# Editing an antibody Fv against a DUF5675 family protein

The target, a DUF5675 family protein from Cyclobacteriaceae: MKLLMKREYGTHVTRGEISLYGKLLCKTLEPSVSSESIPCPEGLYRLECEYDENSGWHLYFEADDRRIKIRYNSVSAAKDCIVPVTCFKESMPLFTRLACRKLTDRLMDCMEEGEEVWLEIYSKSKPSTQIRWKLNPQNTLQAQEG

The starting Fv: VH: QVQLQESGPGLVKPSETLSLTCTVSGFTLKNLIIHWVRQAPGKGLEWLGVIHNSGSTKYNTPFTSRLTISVDTSKNQFSLKLSSVTAADTAVYYCARQQLNYLLHWGQGTLVTVSS VL: EIVLTQSPDFQSVTPKEKVTITCRASQSVDDNLHWYQQKPDQSPKLLIKHASTLISGIPSRFSGSGSGTDFTLTINSLEAEDAATYYCQQGYTSSLTFGQGTKLEIK

A model of the two together, with the target as the first chain:
């Protein structure tokens, strides 16, 4: 299964949407491209799930030497984190814990049945500022079949 | 498919130590959080404790002095030891695997009778 | 410790009727309340997670509702195979607790 995450790069925060077969699952928050901890490169990533005592069960993937967690965070634009969000009201993210649990629970069910889950991160518009991503041979972009 | 199986002796003498093993297989997610739950004949479910595959444990308060839960991560085997047993410890003992904060996968249970 | 109190302890019911079982928590557990069915000589089986989410393969006649402290399990047209004991369980803390159980029998 492949989820699509469409990013929109903003000056203060990076917003996004995760969908499956055209259906919206949740919205997302990430740091801005101007922060010290910029979002991971666009591309295709294999999702995994893990438990730790501080975060509980959460989704993650490896982006080069970074582990990116998809989980609740009290800081909505946290380093190395994609924060699921149900909706925004006057720019305030709402029901982030619920969005995280729903996404994690859904994908855990698929993973326990042996299904690989992939996340493709893309955008339709590049940011106005240059992104400081480093390329490596293992993260070459793959064409998406349309 | 996730499978759990309890094993151990069905009969234990009073004052001795009850010892059970839970073997877990068929899981895809590597993190295992295993609970022990018991049920005396005709009674409800009683939570005993939990262990993470890291070895971290938590016990139900009445059992803290008698209960030890441990794990052998190389074999995915989880052990329960309950010392100084009495007839009140006669029960069906279950192991169950936690997913998020609910118990999705249960073993079939093993009856342990404490009798002379 | 979070105490879960179920009501009723026991109920004898007629097939095809609607059955309602309640679970009250001593403090808020948000929606971290789960329901299990246990038939005689069987392990407990998860029916409903997070108050209202039906587990795959569980018949649609089962439903759950509630949040905070008050929760309800409903069976909307009782079948003979639903004769069992039902338990609620809170997952708000890492030390789990179960309700005392509700036994359903068929008249």
């Amino acid at each position: 299964m492949k989820l699509l995450m469409k990013r929109e790069y903003g000056t203060h925060v990076t917003r996004g949407e995760i969908s499956l077969y055209g259906k919206l699952l949740c919205k997302t928050l990430e740091p801005s491209v101007s922060s010290e901890s910029i979002p991971c490169p666009e591309g295709l990533y294999r999702l995994e799930c893990e438990y730790d005592e501080n975060s509980g069960w959460h989704l993650y993937f490896e982006a080069d030497d970074r582990r990116i967690k998809i989980r609740y965070n009290s800081v909505s634009a946290a380093k190395d984190c994609i924060v699921p969000v149900t909706c925004f009201k006057e720019s305030m993210p709402l029901f982030t814990r619920l969005a995280c649990r729903k996404l994690t629970d859904r994908l855990m069910d698929c993973m326990e049945e042996g299904e690989e889950v992939w996340l493709e991160i893309y955008s339709k518009s590049k940011p106005s500022t240059q992104i400081r991503w480093k390329l490596n041979p293992q993260n070459t972009l793959q064409a998406q079949e349309g | 498919q996730v499978q759990l199986q309890e094993s151990g002796p069905g009969l234990v003498k009073p004052s001795e130590t009850l010892s059970l093993t839970c073997t877990v297989s068929g899981f895809t997610l590597k993190n295992l959080i295993i609970h022990w739950v018991r049920q005396a004949p005709g009674k409800g479910l009683e939570w005993l404790g939990v262990i993470h595959n890291s070895g971290s444990t938590k016990y139900n308060t009445p059992f803290t002095s008698r209960l030890t839960i441990s794990v052998d991560t190389s074999k995915n085997q989880f052990s329960l030891k309950l010392s100084s047993v009495t007839a009140a410890d006669t029960a069906v003992y279950y192991c169950a695997r936690q997913q998020l904060n609910y118990l999705l996968h249960w073993g079939q249970g093993t009856l342990v009778t404490v009798s002379s | 410790e979070i105490v879960l109190t179920q009501s009723p302890d026991f109920q004898s019911v007629t097939p095809k009727e609607k059955v309602t079982i309640t679970c009250r928590a001593s403090q808020s557990v948000d929606d971290n309340l789960h329901w299990y069915q246990q038939k005689p000589d069987q392990s407990p089986k998860l029916l409903i997670k997070h108050a209202s989410t039906l587990i795959s393969g569980i018949p649609s006649r089962f439903s759950g509702s509630g949040s905070g402290t008050d929760f309800t399990l409903t069976i909307n047209s009782l079948e003979a195979e639903d004769a069992a004991t039902y338990y609620c369980q809170q997952g708000y803390t890492s030390s789990l607790t179960f309700g005392q159980g509700t036994k359903l029998e068929i008249k």

The target site combines helical residues (Leu98, Arg101, Thr104, Asp105, Met108, Asp109, Met111, Glu112), strand residues (Cys49, Glu50, Tyr51, Trp57) and Glu53 in a loop. Binder residues are marked HC (heavy chain) or LC (light chain) and numbered sequentially along each chain; unmarked residues belong to the target.

All structures and outcomes here are computed, and no experiment backs them.

## Step 1

HC Thr28 touches Met111 and hydrogen-bonds to Glu112, while framework residue LC Lys49 forms salt bridges with Asp105 and Asp109. What does HC p.Thr28Ala/LC p.Lys49Arg do?

The pair scores far below the start, which remains the running best. No reliable pose emerges. Losing the hydroxyl, enlarging the cation or both could be responsible.

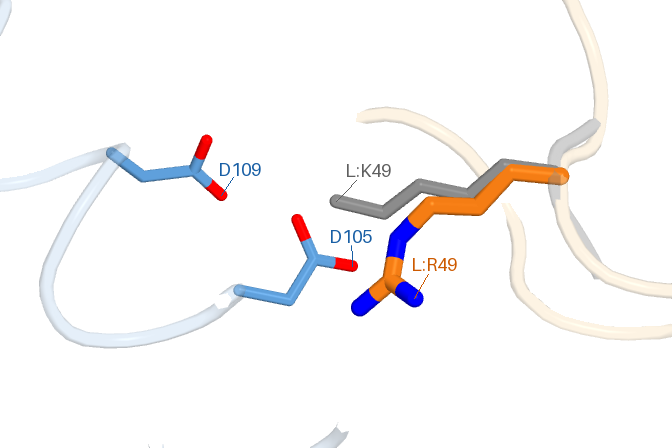
LC p.Lys49Arg overlaid on the earlier pose near Asp105 and Asp109, with the old side chain gray, the new orange and target residues blue. Throughout, dashed lines are the polar contacts of just the one model drawn; the text goes by what most predictions agree on, which may be fewer bonds.

## Step 2

In CDR-H3, HC Leu100 rests against Trp57, Asp105 and Met108. How does HC p.Leu100Val fare?

It brings a large predicted loss and is dropped. The binding geometry becomes uncertain, perhaps because valine is too short to reach these neighbours.

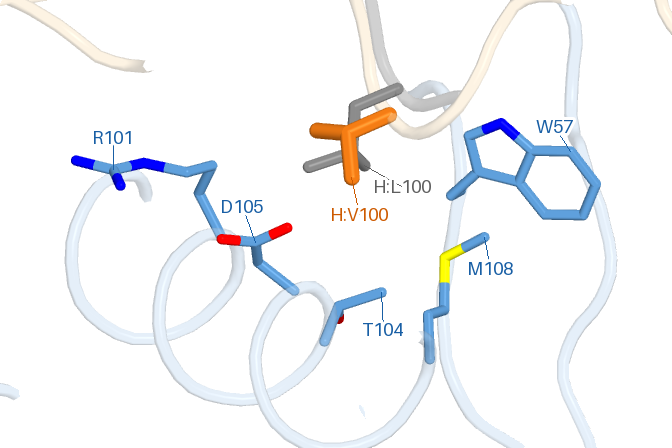
HC p.Leu100Val among Trp57, Asp105 and Met108.

## Step 3

HC Asn31, in CDR-H1, contacts Glu50, Tyr51 and Trp57 and hydrogen-bonds to the Tyr51 backbone. What follows from HC p.Asn31Arg?

Predicted binding is much weaker, so the start stands. The Fv cannot be placed with confidence; arginine may be too long for this close backbone approach.

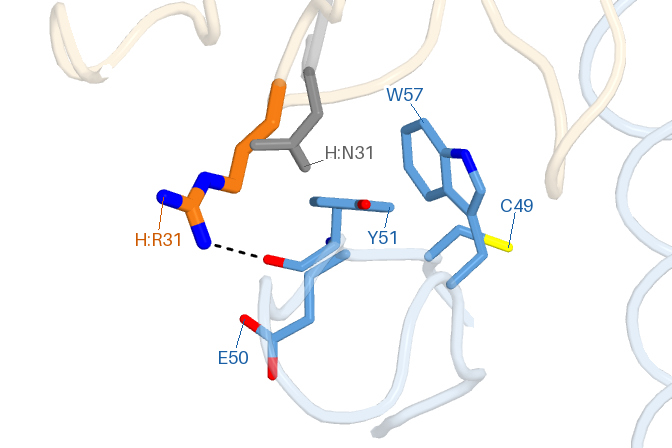
HC p.Asn31Arg beside Glu50, Tyr51 and Trp57.

## Step 4

What if the same asparagine, with its bond to Tyr51, instead undergoes HC p.Asn31Asp?

This is a predicted gain and becomes the running best. Aspartate, similar in size, keeps the backbone bond and both aromatic contacts but leaves Glu50. Elsewhere, HC Thr28 loses Met111, HC Leu29 loses a backbone bond to Glu112, and HC Lys30 nears the like-charged Arg67. These contacts do not explain the gain.

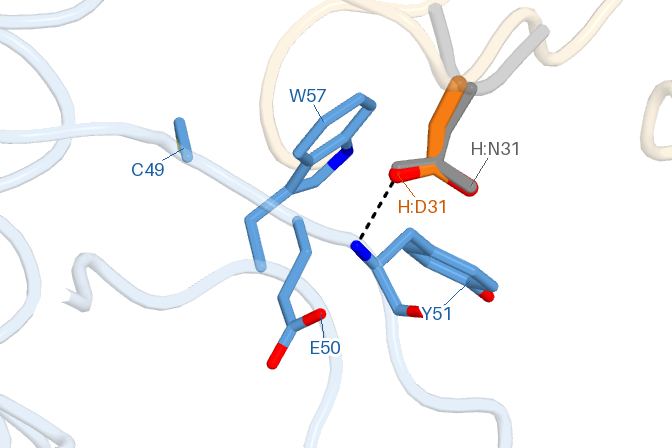
HC p.Asn31Asp beside Glu50, Tyr51 and Trp57.

## Step 5

HC Arg97, in CDR-H3, makes a salt bridge with Glu112. How does HC p.Arg97Val compare?

It scores far below the running best and is discarded. No dependable pose remains, plausibly because valine cannot pair with the glutamate.

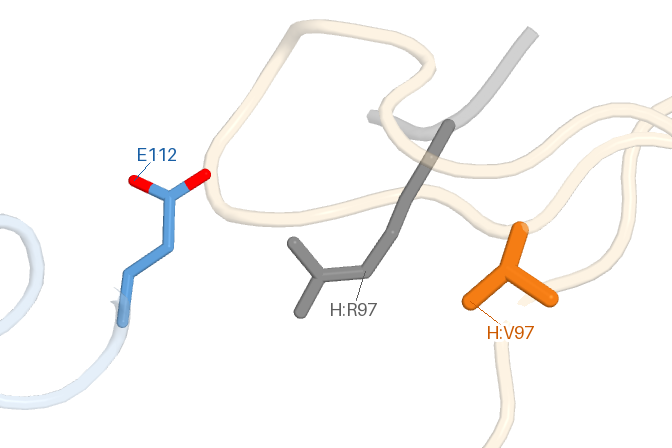
HC p.Arg97Val near Glu112.

## Step 6

HC Leu29, in CDR-H1, now touches Trp57, Met111 and Glu112. What is the effect of HC p.Leu29Phe?

The edit is predicted to boost binding and is carried forward. The ring keeps those neighbours and adds Cys49 and Met108, probably filling the hydrophobic space between strand and helix more fully. The close approach of HC Lys30 to Arg67 also disappears.

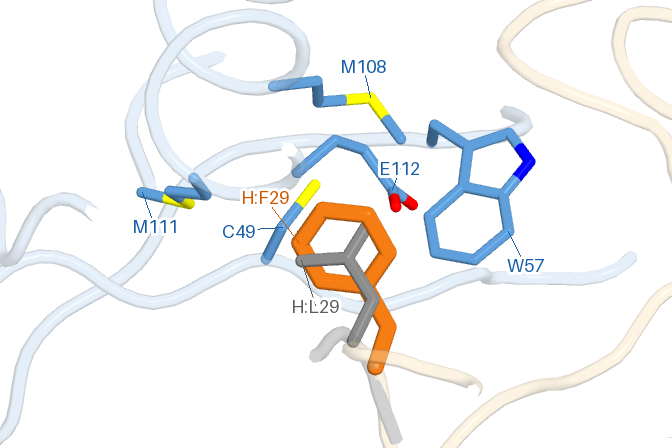
HC p.Leu29Phe among Cys49, Trp57, Met108 and Met111.

## Step 7

HC Phe29 lies against Cys49, Trp57, Met108, Met111 and Glu112. Where does HC p.Phe29Met rank?

It scores below the running best, so phenylalanine stays. Methionine reaches the same residues, while HC Asp31 gains contact with Glu50 and LC His50 loses a hydrogen bond to Arg101. A flexible chain may fill this space less snugly than a ring.

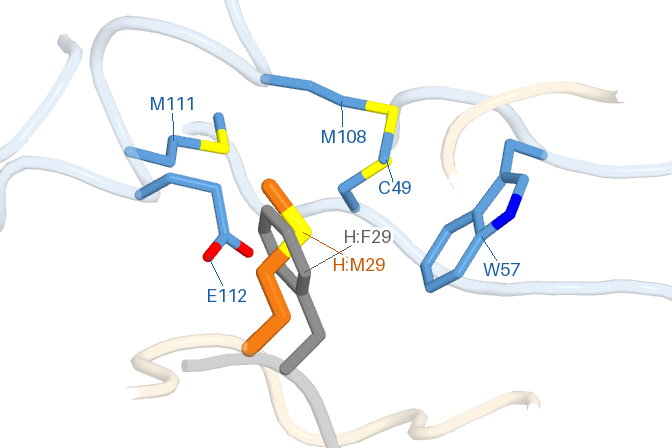
HC p.Phe29Met among Cys49, Trp57, Met108 and Met111.

## Step 8

From that same phenylalanine between strand and helix, what does HC p.Phe29Tyr change?

It is predicted to be harmless but no better, and is not kept. Tyrosine preserves the packing and adds hydrogen bonds to Glu112 and the Met108 backbone. These may only repay the cost of stripping water from its hydroxyl.

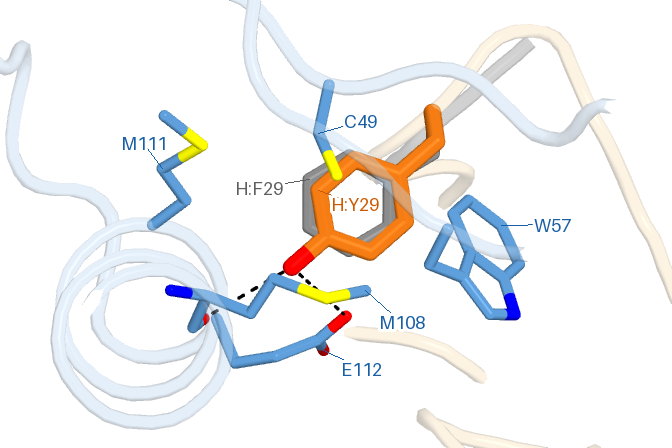
HC p.Phe29Tyr with Trp57, Met108 and Glu112.

## Step 9

HC Phe29 occupies its hydrophobic patch, and HC Tyr102, in CDR-H3, hydrogen-bonds to Asp105. What comes of HC p.Phe29Leu/HC p.Tyr102Leu?

The predicted loss is large, no trustworthy pose results, and neither edit is kept. The step 4 design holds a pose with HC Leu29 and differs only at HC 102. That implicates the tyrosine's removal, probably through its lost bond to Asp105.

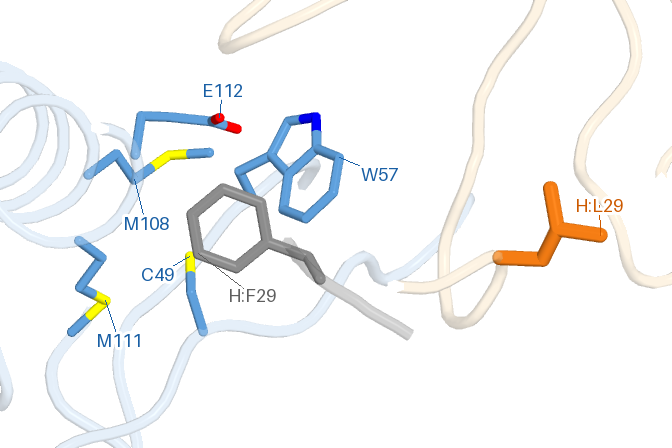
HC p.Phe29Leu overlaid on the earlier pose near Trp57, Met108 and Met111.

## Step 10

HC Thr28 contacts Met111 and Glu112; HC Asp31 contacts Tyr51 and Trp57. How does HC p.Thr28Lys/HC p.Asp31Phe fare?

The pair is predicted to be very harmful and is set aside. Placement becomes uncertain. Both edits replace small hydrogen-bonding groups with bulky ones, so either could crowd the interface.

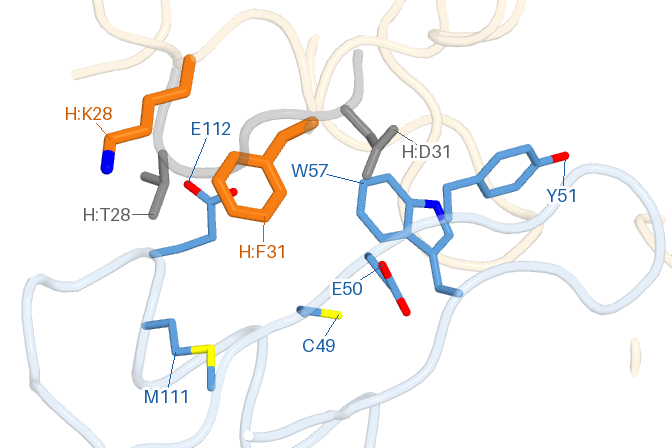
HC p.Thr28Lys/HC p.Asp31Phe overlaid on the earlier pose near Tyr51, Trp57, Met111 and Glu112.

## Step 11

HC Gln99, in CDR-H3, touches Met108 and hydrogen-bonds to Asp109; LC His50, in CDR-L2, hydrogen-bonds to Arg101. What does HC p.Gln99Arg/LC p.His50Gln do?

Predicted binding is stronger, and both edits join the running best. The arginine keeps Met108, bonds to the Asp105 backbone and forms salt bridges with Asp105, Asp109 and Glu112. LC Gln50 touches Arg101 without the bond, LC Lys49 loses Asp109, and HC Leu100 loses Thr104. Charge pairing with the acidic helix may help, though this step cannot separate the edits.

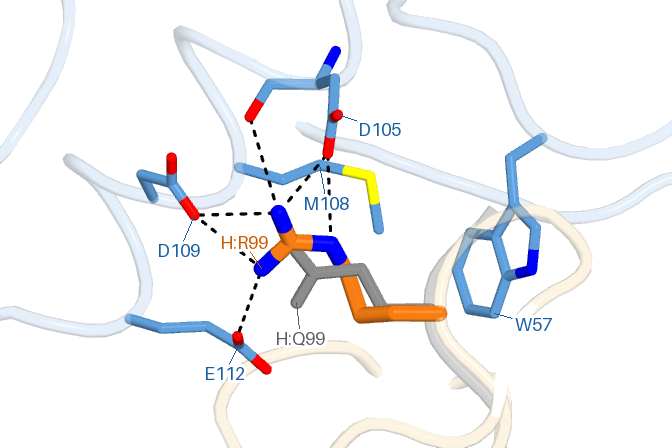
HC p.Gln99Arg with Asp105, Met108, Asp109 and Glu112.

## Step 12

HC Arg99 now pairs with Asp105, Asp109 and Glu112. What happens with HC p.Arg99Ser?

The variant scores above the running best and replaces it. The arginine's bridges vanish, and serine hydrogen-bonds through its backbone to Trp57. LC Lys49 regains Asp109, LC Asn32 meets Arg101 as LC Gln50 withdraws, and HC Leu100 leaves Trp57. A small residue may let the loops settle in a way that outweighs the lost bridges.

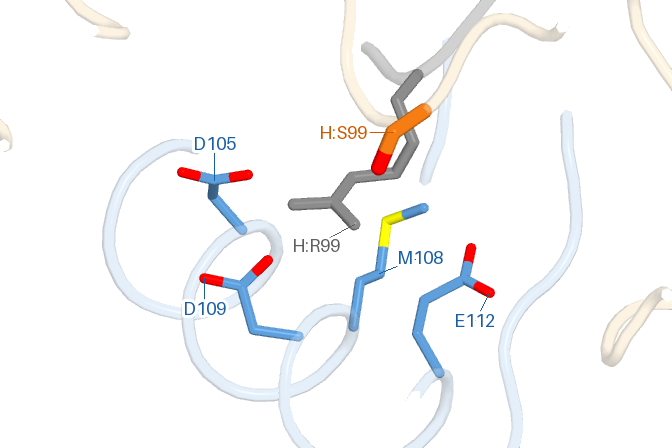
HC p.Arg99Ser with Asp105, Met108, Asp109 and Glu112.

## Step 13

HC Asp31 still bonds to the Tyr51 backbone and touches Trp57. What does the reversal HC p.Asp31Asn bring?

It is predicted to diminish binding, so aspartate stays. Asparagine keeps these contacts and adds Glu50, while HC Leu100 meets Trp57 and HC Leu104 meets Glu112. As in step 4, the contacts leave the preference unexplained.

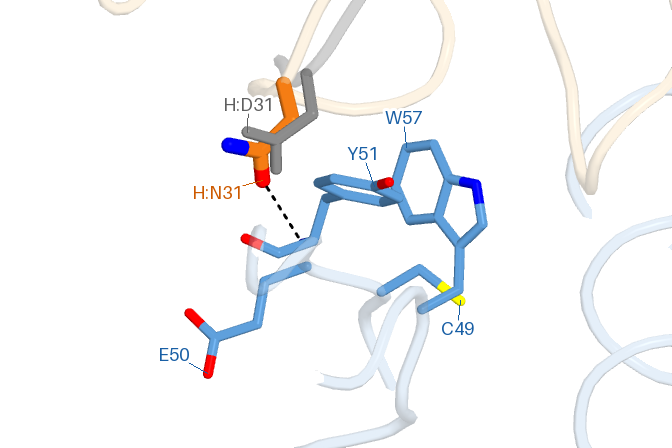
HC p.Asp31Asn beside Glu50, Tyr51 and Trp57.

## Step 14

LC Gln50 only grazes Arg101 and Asp105. How does LC p.Gln50His compare?

It scores about level, and glutamine remains. Histidine contacts both residues and hydrogen-bonds to Arg101; HC Leu100 gains Trp57 and Thor104, but LC Asn32 loses Arg101. The tie suggests that the gain in step 11 comes mainly from HC 99.

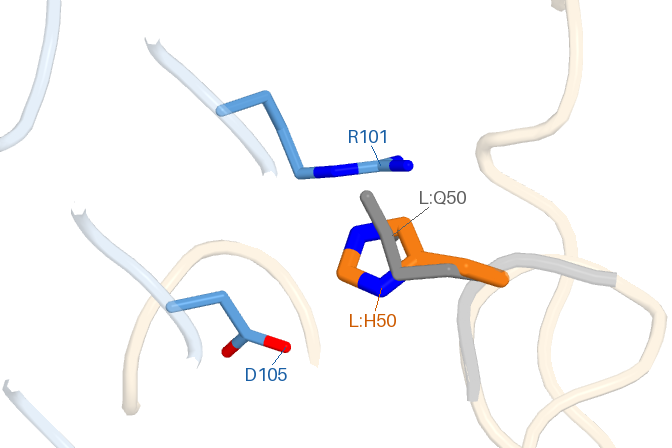
LC p.Gln50His near Arg101 and Asp105.

## Step 15

LC Ile55, in CDR-L2, has no persistent target contact. What is the effect of LC p.Ile55Leu?

Predicted binding is essentially unchanged, and the edit is not adopted. HC Leu100 gains Thor104 and HC Thr28 loses Met111, but the new leucine also stays off the target, which likely explains the tie.

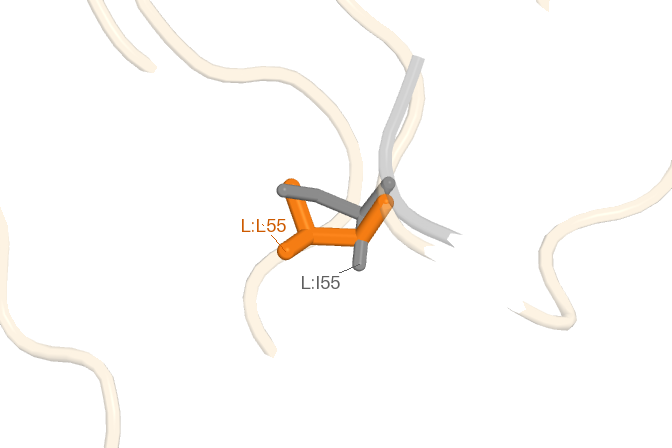
LC p.Ile55Leu, with no target residue close enough to draw.

## The overall best and what the target wants

The step 12 design scores far above the start. It carries HC p.Leu29Phe/HC p.Asn31Asp/HC p.Gln99Ser/LC p.His50Gln.

Its sequence: VH: QVQLQESGPGLVKPSETLSLTCTVSGFTFKDLIIHWVRQAPGKGLEWLGVIHNSGSTKYNTPFTSRLTISVDTSKNQFSLKLSSVTAADTAVYYCARQSLNYLLHWGQGTLVTVSS VL: EIVLTQSPDFQSVTPKEKVTITCRASQSVDDNLHWYQQKPDQSPKLLIKQASTLISGIPSRFSGSGSGTDFTLTINSLEAEDAATYYCQQGYTSSLTFGQGTKLEIK

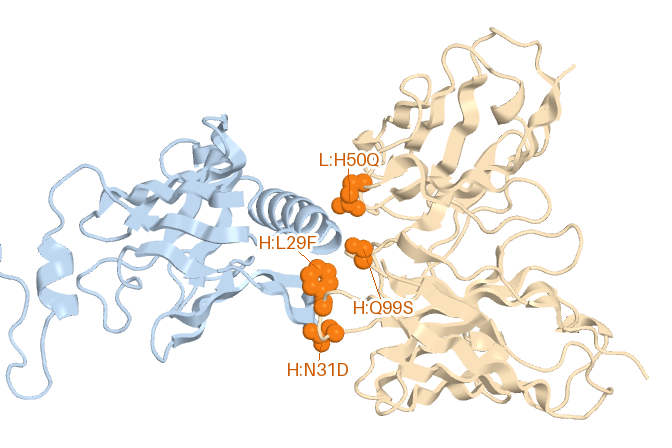
The final complex, with the target pale blue, the binder pale orange and side chains that differ from the start as orange spheres.

The predictions favor an aromatic ring at HC 29, against Cys49, Trp57, Met108 and Met111, and aspartate at HC 31, against the Tyr51 backbone. Along the helix they favor HC Arg97 for Glu112, HC Leu100 and HC Tyr102 around Asp105, and a small serine at HC 99. LC 50 accepts glutamine or histidine.

The modelled interface also retains HC Thr28 and LC Lys49, which are edited only in pairs. Other contacts go untested, including HC Ile33 and HC His52 on Tyr51, HC Ser54 and HC Ser56 on Glu53, and LC Asp31 and LC Asn32 on Arg101.

The predictions argue against bulk at HC 31, valine at HC 97 or HC 100, and leucine at HC 102. Extra hydrogen bonds or salt bridges alone do not guarantee stronger predicted binding.